# Nanobody changes against a methyltransferase domain

The target is a methyltransferase domain-containing protein from Gammaproteobacteria.

Target sequence: MSSFSIAWLDLREGSDFAARDKTLVTQALNWLGQATDRVSPDRIIVDLGAGTGSTLRALSKLGANNIVWRLVDLDEKLLDEALRRHGKNCLIEDYQADLTIIEELPLTGAHIVSASALFDLASSTFIDALVARLDARKTAVYAALNYDGTTTWSPAHPLDEKVLTAFNQDQHRDKGFGPALGPDCTGYLQKALENNGYAVTIQPSPWQLAAKDHAMLTELINGIAAAVSEGYGLTAQALEDWKNFRIANVAEGNCTVGHWDLLALPR

Starting nanobody: EVQLVESGGGLVQAGESLRLSCAASGSSSKIYLWGWYRQPPGKQREGVAAIGRQGGTEYAESVKGRFAISKANAKNTVYLQMNSLRPEDTAVYYCKVNTYTGEYWGQGTQVTVSS

Modelled complex:
């Protein structure tokens, strides 16, 4: 199920924050301030797949205050860590829940439903069911860091395109939500929300990884290599050569991984 | 299913203090959030203070520095310490809790601050 380690989540958080589009966060927080009473606890954000609270941290850095955070995750250990880190300074309701059981999500009264790095793991069925539960007159949606299917390296390697194609095919595997939309998730989510009456804005949010990100680059390279190791027309030797080339170049190279951020506001 | 009983209201003079209590009973549902709200005469109910499971708090701007929310988990009780009371703090004060099964409200307790 969810097997993300706290170490990996912490490793990626700086790059996630740097990539996250700040104008959409500003718009979401401005809308929230206009749509709610001024006094806590009336400002409710439900964060789906909250992990250790990285979305809470990102929005707080960008000015979010007077928020009741409903942190939802299947993994109780991640929620316990979020509560340990933030429960003395923030209002947190920690909901251990299976996200695929939509009727059990604590969406009632929510002003914003947020998710970071979630929807590329989701099926069209999950998105349809989630959007059907939302009140488009009252609840905004903020979905950040949704993989867009692009990964660009410098220096280039002859296998980069073949590895990317294989990786993108792998991103459609069932990751616990049914067959995943992977790189197609933002377009599907946008259409579903617009059909439900939302005004949707989308902005790029790429990771831009360089030498200072060597630990994250190493984990990314290893993860891609593992994901495409079988069934995608790459020999073990070719993949090992690609992997060794990428590792050898983390000190002076760079990698851009494309993502989209999406904000859906009630009309 | 959760029952809330407020106490501690009354008539005081400006500058004095009161301590409100709210005891929760009934359901075994986990309480995520305790809140105090108030309804001044002729006005809408407004939030005053809230406290979470691990002690995180929020306050309305008008009461920051004067009011303090706290809880005693073993007693399922939340408190509101109200210091330096002003006539504009006059209101019916309500306790609220959020649980897995929903939100629950107390009956209210009157606080009147004379000048």
């Amino acid at each position: 199920m969810s097997s993300f380690s706290i170490a990996w989540l912490d490793l990626r958080e700086g790059s996630d924050f740097a990539a996250r589009d700040k104008t959409l966060v500003t718009q979401a927080l401005n809308w929230l301030g206009q749509a709610t009473d001024r006094v806590s606890p009336d400002r409710i954000i439900v964060d789906l797949g909250a992990g250790t609270g990285s979305t809470l941290r990102a929005l707080s850095k960008l000015g979010a205050n007077n928020i009741v955070w409903r942190l939802v995750d299947l993994d109780e250990k991640l929620l316990d860590e979020a509560l340990r880190r933030h429960g003395k300074n923030c209002l947190i309701e920690d909901y251990q829940a299976d996200l695929t059981i939509i009727e059990e999500l604590p969406l009632t009264g929510a002003h914003i439903v947020s998710a970071s790095a979630l929807f590329d793991l989701a099926s069209s069925t999950f998105i349809d069911a989630l959007v059907a539960r939302l009140d488009a007159r009252k609840t905004a949606v903020y979905a950040a860091l949704n993989y867009d299917g692009t990964t660009t390296w410098s220096p280039a390697h002859p296998l980069d395109e073949k590895v990317l194609t294989a990786f993108n095919q792998d991103q459609h595997r069932d990751k616990g939500f049914g067959p995943a939309l992977g790189p197609d998730c933002t377009g599907y989510l946008q259409k579903a929300l617009e059909n439900n009456g939302y005004a949707v804005t989308i902005q790029p949010s790429p990771w831009q990884l360089a030498a200072k990100d060597h630990a994250m680059l190493t984990e990314l390279i290893n993860g891609i290599a593992a994901a495409v190791s079988e069934g995608y027309g790459l020999t073990a030797q070719a993949l090992e050569d690609w992997k060794n080339f990428r590792i050898a170049n983390v000190a002076e190279g760079n990698c851009t991984v494309g993502h989209w951020d999406l904000l859906a506001l009630p009309r | 299913e959760v029952q809330l009983v407020e106490s501690g209201g009354g008539l005081v003079q400006a500058g004095e203090s009161l301590r409100l209590s709210c005891a929760a009973s009934g359901s075994s549902s986990k309480i995520y959030l305790w809140g105090w709200y108030r309804q001044p005469p002729g006005k809408q109910r407004e939030g005053v203070a809230a406290i979470g499971r691990q002690g995180g708090t929020e306050y309305a701007e008008s009461v920051k520095g004067r009011f303090a929310i706290s809880k005693a988990n073993a007693k399922n009780t939340v408190y509101l310490q109200m210091n330096s009371l002003r006539p504009e703090d006059t209101a019916v004060y309500y306790c609220k809790v959020n649980t897995y099964t929903g939100e629950y409200w107390g009956q209210g307790t009157q606080v009147t601050v004379s000048s």

The site spans target strands bearing Val68 and Glu93 through Tyr95, helical Leu83, and loops bearing Pro41, Asp42, Asn66 and Gly87 through Leu91. Numbering is sequential along each chain, not by an antibody scheme. All structures and binding effects here come from computation rather than measurement.

Each design is built from, and compared with, the best design so far. Changed residues always belong to the nanobody.

## A50G

What happens when CDR2's Ala50 loses its methyl? The design is predicted to bind far more weakly. Ala50 rests against target Pro41 and Leu91, and with glycine no reliable pose emerges. The methyl probably fills a nonpolar gap.

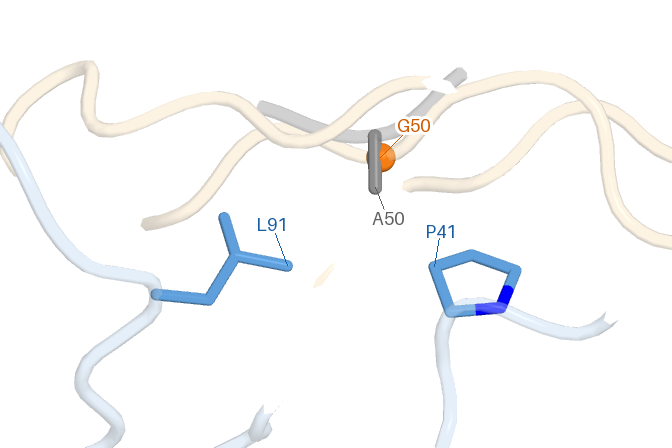
A50G beside target Pro41 and Leu91, with the old side chain gray, the new one orange and target residues blue. Dashes in these pictures mark polar contacts in a single prediction; the text counts only contacts that most of the models share.

## Q54G

How does glycine fare at CDR2 position 54? Here it is computed to be strongly unfavorable. Gln54 lies against target Leu83 and Gly87; without it, the nanobody cannot be placed confidently.

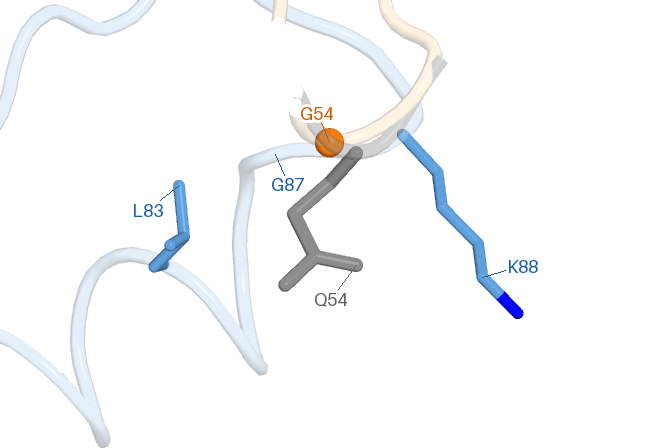
Q54G, laid onto the earlier pose, near target Leu83, Gly87 and Lys88.

## G52A

What does a methyl do at CDR2 position 52? It is predicted to boost binding, and is kept. Glycine only grazes target Leu91, whereas alanine nestles against it, plausibly burying more nonpolar surface. Nanobody Lys96 also gains a salt bridge to target Asp42.

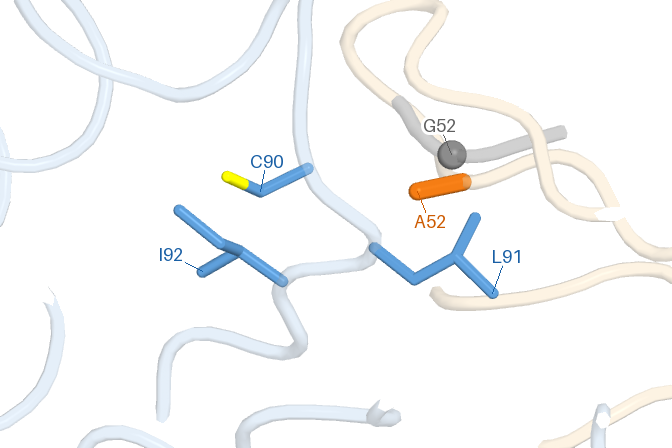
G52A beside target Cys90, Leu91 and Ile92.

## A52D

And aspartate at that position? The change is predicted to be highly deleterious, leaving no dependable pose. Where alanine meets target Leu91, a carboxylate would probably lose its water without finding a partner.

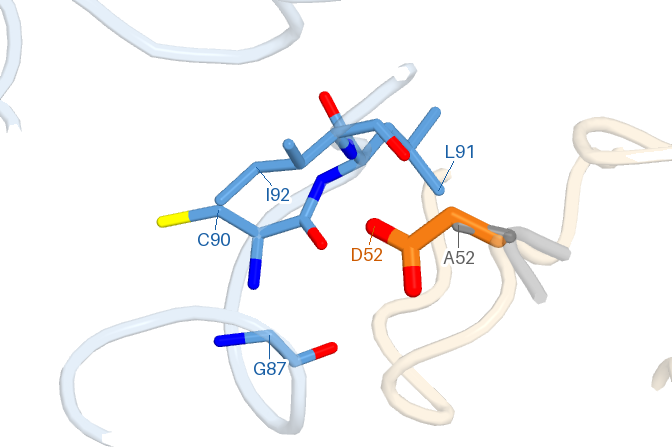
A52D, laid onto the earlier pose, near target Gly87, Cys90, Leu91 and Ile92.

## L33H + A52S + G55S + Y59I

How do these CDR1 and CDR2 changes combine? They are predicted to diminish binding sharply, and the pose becomes uncertain. Polar groups replace Leu33 and Ala52, both touching target Leu91, while Gly55 and Tyr59 had only marginal contacts. Lost nonpolar contact is a plausible cause, but no change is isolated.

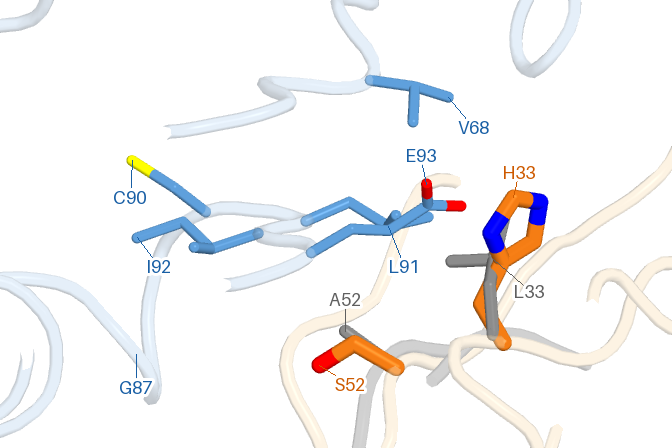
L33H + A52S near target Val68, Leu91 and Glu93.

## G56N

What follows from asparagine at CDR2 position 56? The design is predicted to bind much more weakly. Gly56 makes a backbone-to-backbone hydrogen bond with target Gly87, and the variant has no trustworthy pose. Asparagine may crowd this close approach.

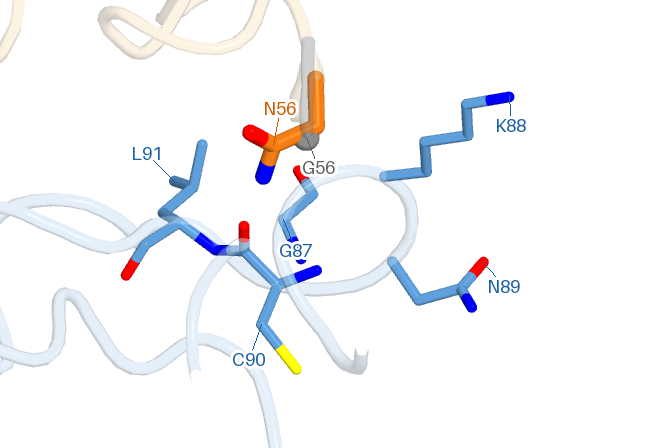
G56N beside the target loop from Gly87 to Leu91.

## R53H

What if histidine replaces CDR2's Arg53? This is computed to be very unfavorable, with no convincing pose. Arg53 only brushes target Asp94 in the best design so far, so contacts explain little. It forms a salt bridge there in the starting design, suggesting that its charge matters.

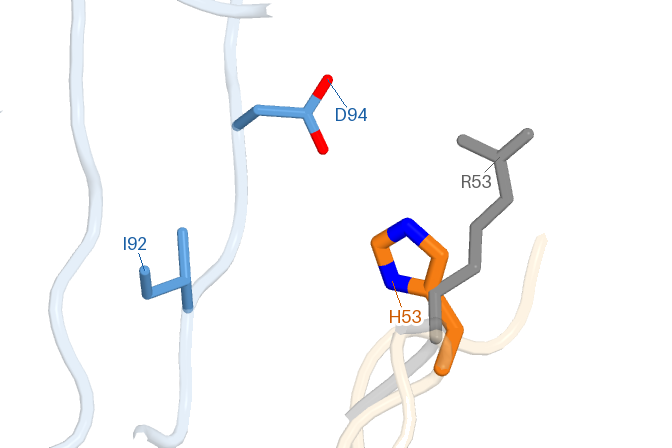
R53H near target Ile92 and Asp94.

## Y32K + R53Y + G55Q + T99K

What comes of changing all three CDRs this way? The set is predicted to be severely deleterious, and no clear pose remains. Tyr32 had covered target Glu93 through Tyr95 and hydrogen-bonded to the Asp94 backbone; the other replaced residues touched only lightly. Their effects cannot be separated.

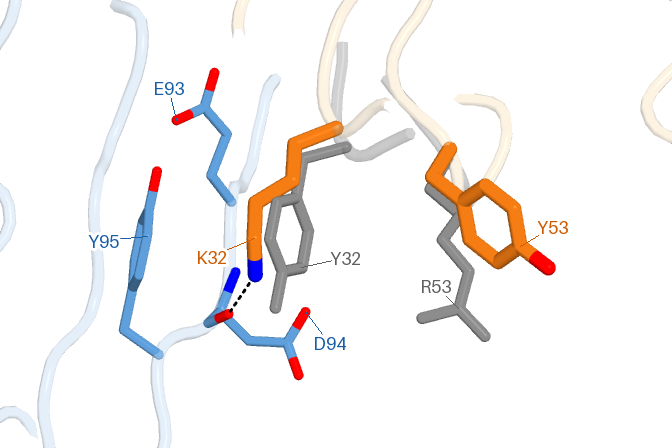
Y32K + R53Y near target Glu93, Asp94 and Tyr95.

## A52T

How does threonine compare with alanine at CDR2 position 52? It is predicted to diminish binding greatly. The nanobody has no settled placement, perhaps because a branched, polar side chain fits poorly in alanine's space against target Leu91.

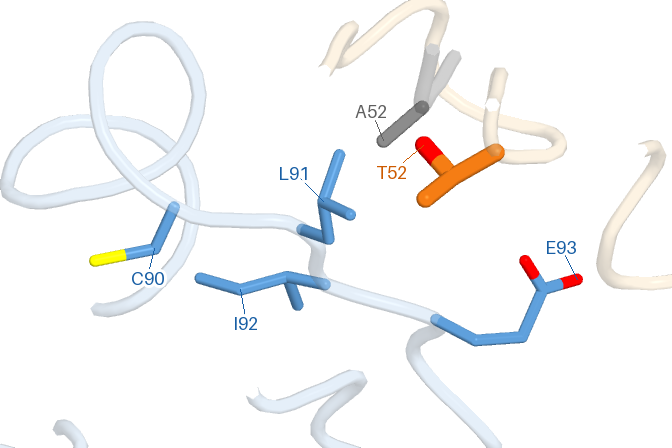
A52T beside target Cys90 through Glu93.

## E58I

What does isoleucine do in place of CDR2's Glu58? The design is predicted to bind more weakly. Ile58 keeps the contacts with target Asn66 and Leu91 and adds Pro41, while nanobody Gly47 gains a backbone hydrogen bond to target Val39. These gains leave the result unexplained, though a polar side chain may better suit Asn66.

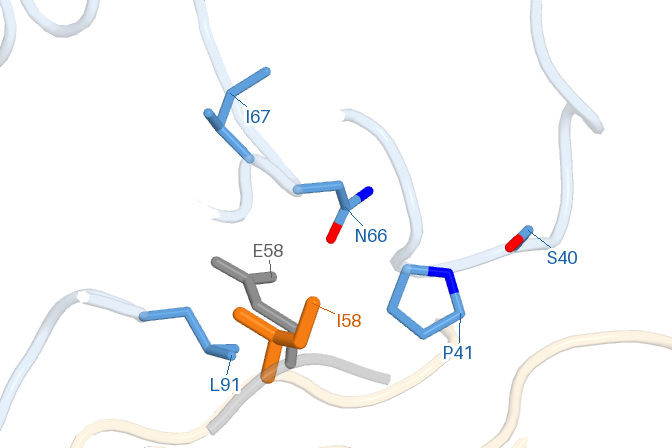
E58I near target Pro41, Asn66 and Leu91.

## I51Y + G55W + G56H + K96Y

What do these aromatic residues bring to CDR2 and CDR3? Together they are computed to be highly unfavorable, yielding no credible pose. Tyr96 cannot make lysine's salt bridge to target Asp42, and the other rings may crowd the target loop from Gly87 to Leu91. Any of them could be responsible.

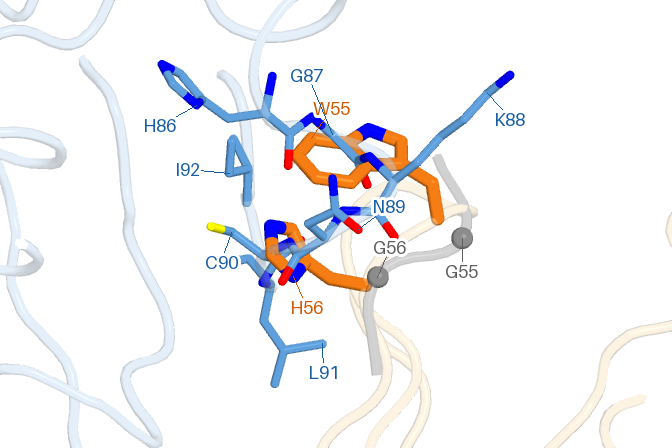
G55W + G56H, laid onto the earlier pose, near target His86 through Ile92.

## Q54Y

How does tyrosine fare at CDR2 position 54? It is predicted to be deleterious. Like glutamine, it leans on target Leu83 and Gly87, but nanobody Asn98 no longer presses against target Glu93. The ring may nudge the nanobody out of position.

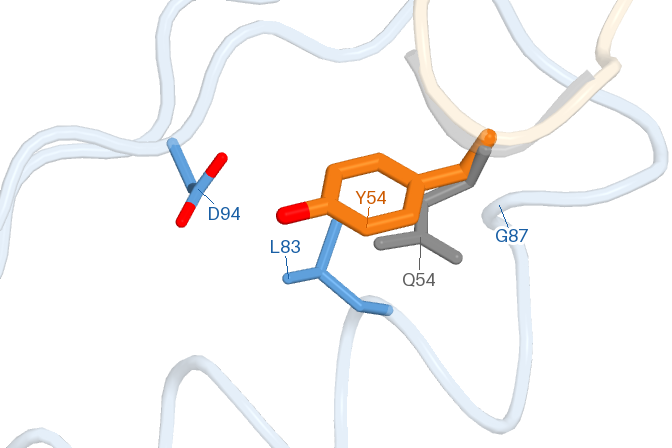
Q54Y near target Leu83, Gly87 and Asp94.

## L33W

What about tryptophan in CDR1? It is predicted to diminish binding drastically, leaving the pose unresolved. Leu33 fits among target Val68, Leu91 and Glu93, a space probably too small for an indole ring.

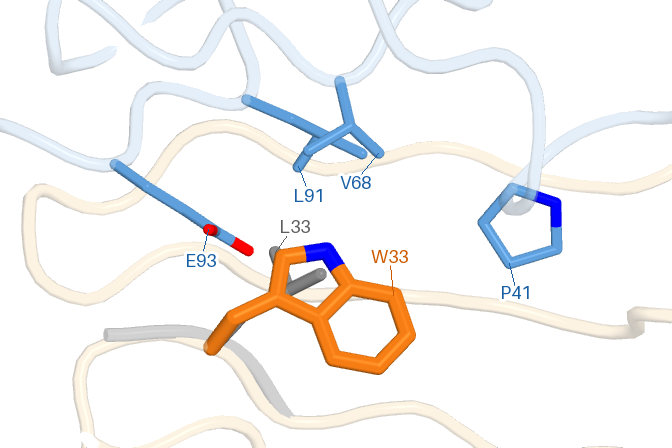
L33W, laid onto the earlier pose, near target Pro41, Val68, Leu91 and Glu93.

## Q54G

What does Q54G do with Ala52 present? Now the design is predicted to bind more tightly, and the change is kept. Gly54 merely skims target Leu83, Gly87 and Lys88, and nanobody Tyr37 loses contact with target Asp42, so contacts do not explain the gain. Only Ala52 distinguishes this design from the earlier Q54G variant; it may steady the loop enough to make glutamine dispensable.

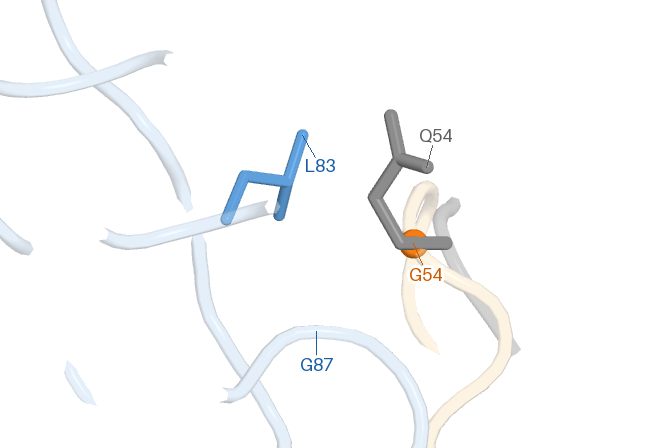
Q54G near target Leu83 and Gly87.

## Y32L

What if leucine replaces CDR1's Tyr32? The change is predicted to be beneficial and carries forward. Leu32 still meets target Glu93 and Tyr95 but leaves Asp94. Nanobody Leu33 and Tyr37 also lose contact with target Val68 and Pro41, respectively. Leucine may sit more comfortably on the strand, though the contacts show no clear reason.

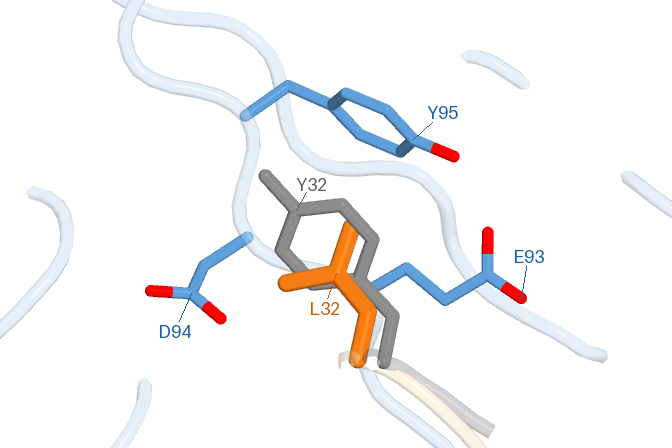
Y32L beside target Glu93, Asp94 and Tyr95.

## G56A + E58Q + N98T + Y100H

How do these CDR2 and CDR3 changes act together? They are computed to be favorable, and all are kept. Ala56 retains the backbone bond to target Gly87 and adds contact along Lys88 through Leu91. Gln58 touches target Asn66 as well as Leu91, and nanobody Leu33 regains target Val68. Thr98 and His100 preserve their predecessors' hydrogen bonds to target Glu93 and the Asp94 backbone. A snugger fit may help, but the credit belongs to the group.

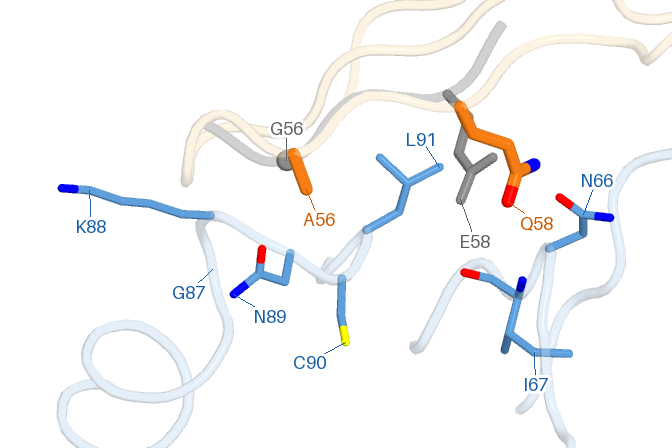
G56A + E58Q near target Asn66 and Gly87 through Leu91.

## L33I

What happens when CDR1's Leu33 becomes its isomer? The design is predicted to bind more weakly. Ile33 keeps target Glu93 but loses Val68 and Leu91, and nanobody Thr98 loses its hydrogen bond to Glu93. Branching nearer the backbone apparently spoils the fit.

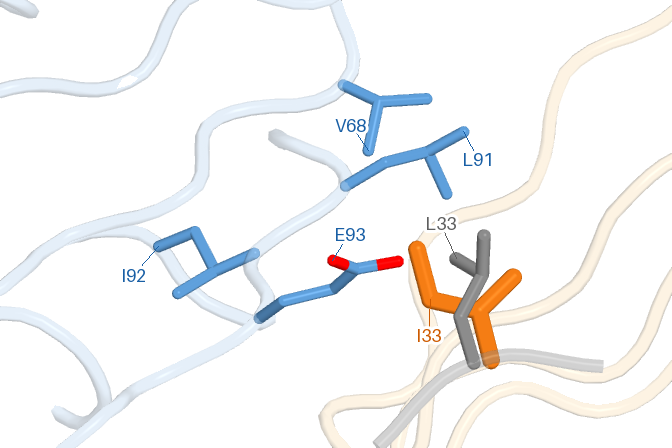
L33I near target Val68, Leu91, Ile92 and Glu93.

## What this target wants

The best design overall carries Y32L + G52A + Q54G + G56A + E58Q + N98T + Y100H. It has a confidently modelled interface and is predicted to bind far more tightly than the start.

Final sequence: EVQLVESGGGLVQAGESLRLSCAASGSSSKILLWGWYRQPPGKQREGVAAIARGGATQYAESVKGRFAISKANAKNTVYLQMNSLRPEDTAVYYCKVTTHTGEYWGQGTQVTVSS

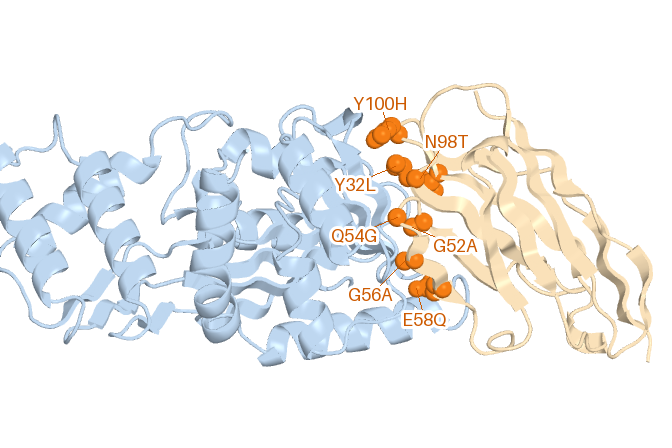
The final complex, target pale blue and nanobody pale orange, with side chains that differ from the start as orange spheres.

The predictions favor closely fitting nonpolar side chains around target Leu91: leucine at nanobody position 33 and alanine at 50 and 52. Alanine at 56, tested only in combination, accommodates the backbone bond to target Gly87. Glycine is favored at 54 once Ala52 is present, and position 58 appears to prefer a polar side chain.

Along the target's acidic strand, the favored design offers positive charge and hydrogen bonds. Nanobody Lys30 and Arg53 form salt bridges with target Asp94, Thr98 bonds to Glu93, and His100 bonds to the Asp94 backbone. Nanobody Leu32 and His100 lie against target Tyr95, while framework Tyr37 hydrogen-bonds to target Asp42.

The predictions discourage tryptophan or isoleucine at 33, glycine at 50, larger polar or charged residues at 52, histidine at 53, tyrosine at 54, asparagine at 56 and isoleucine at 58. Overall, they favor a precise fit over added bulk.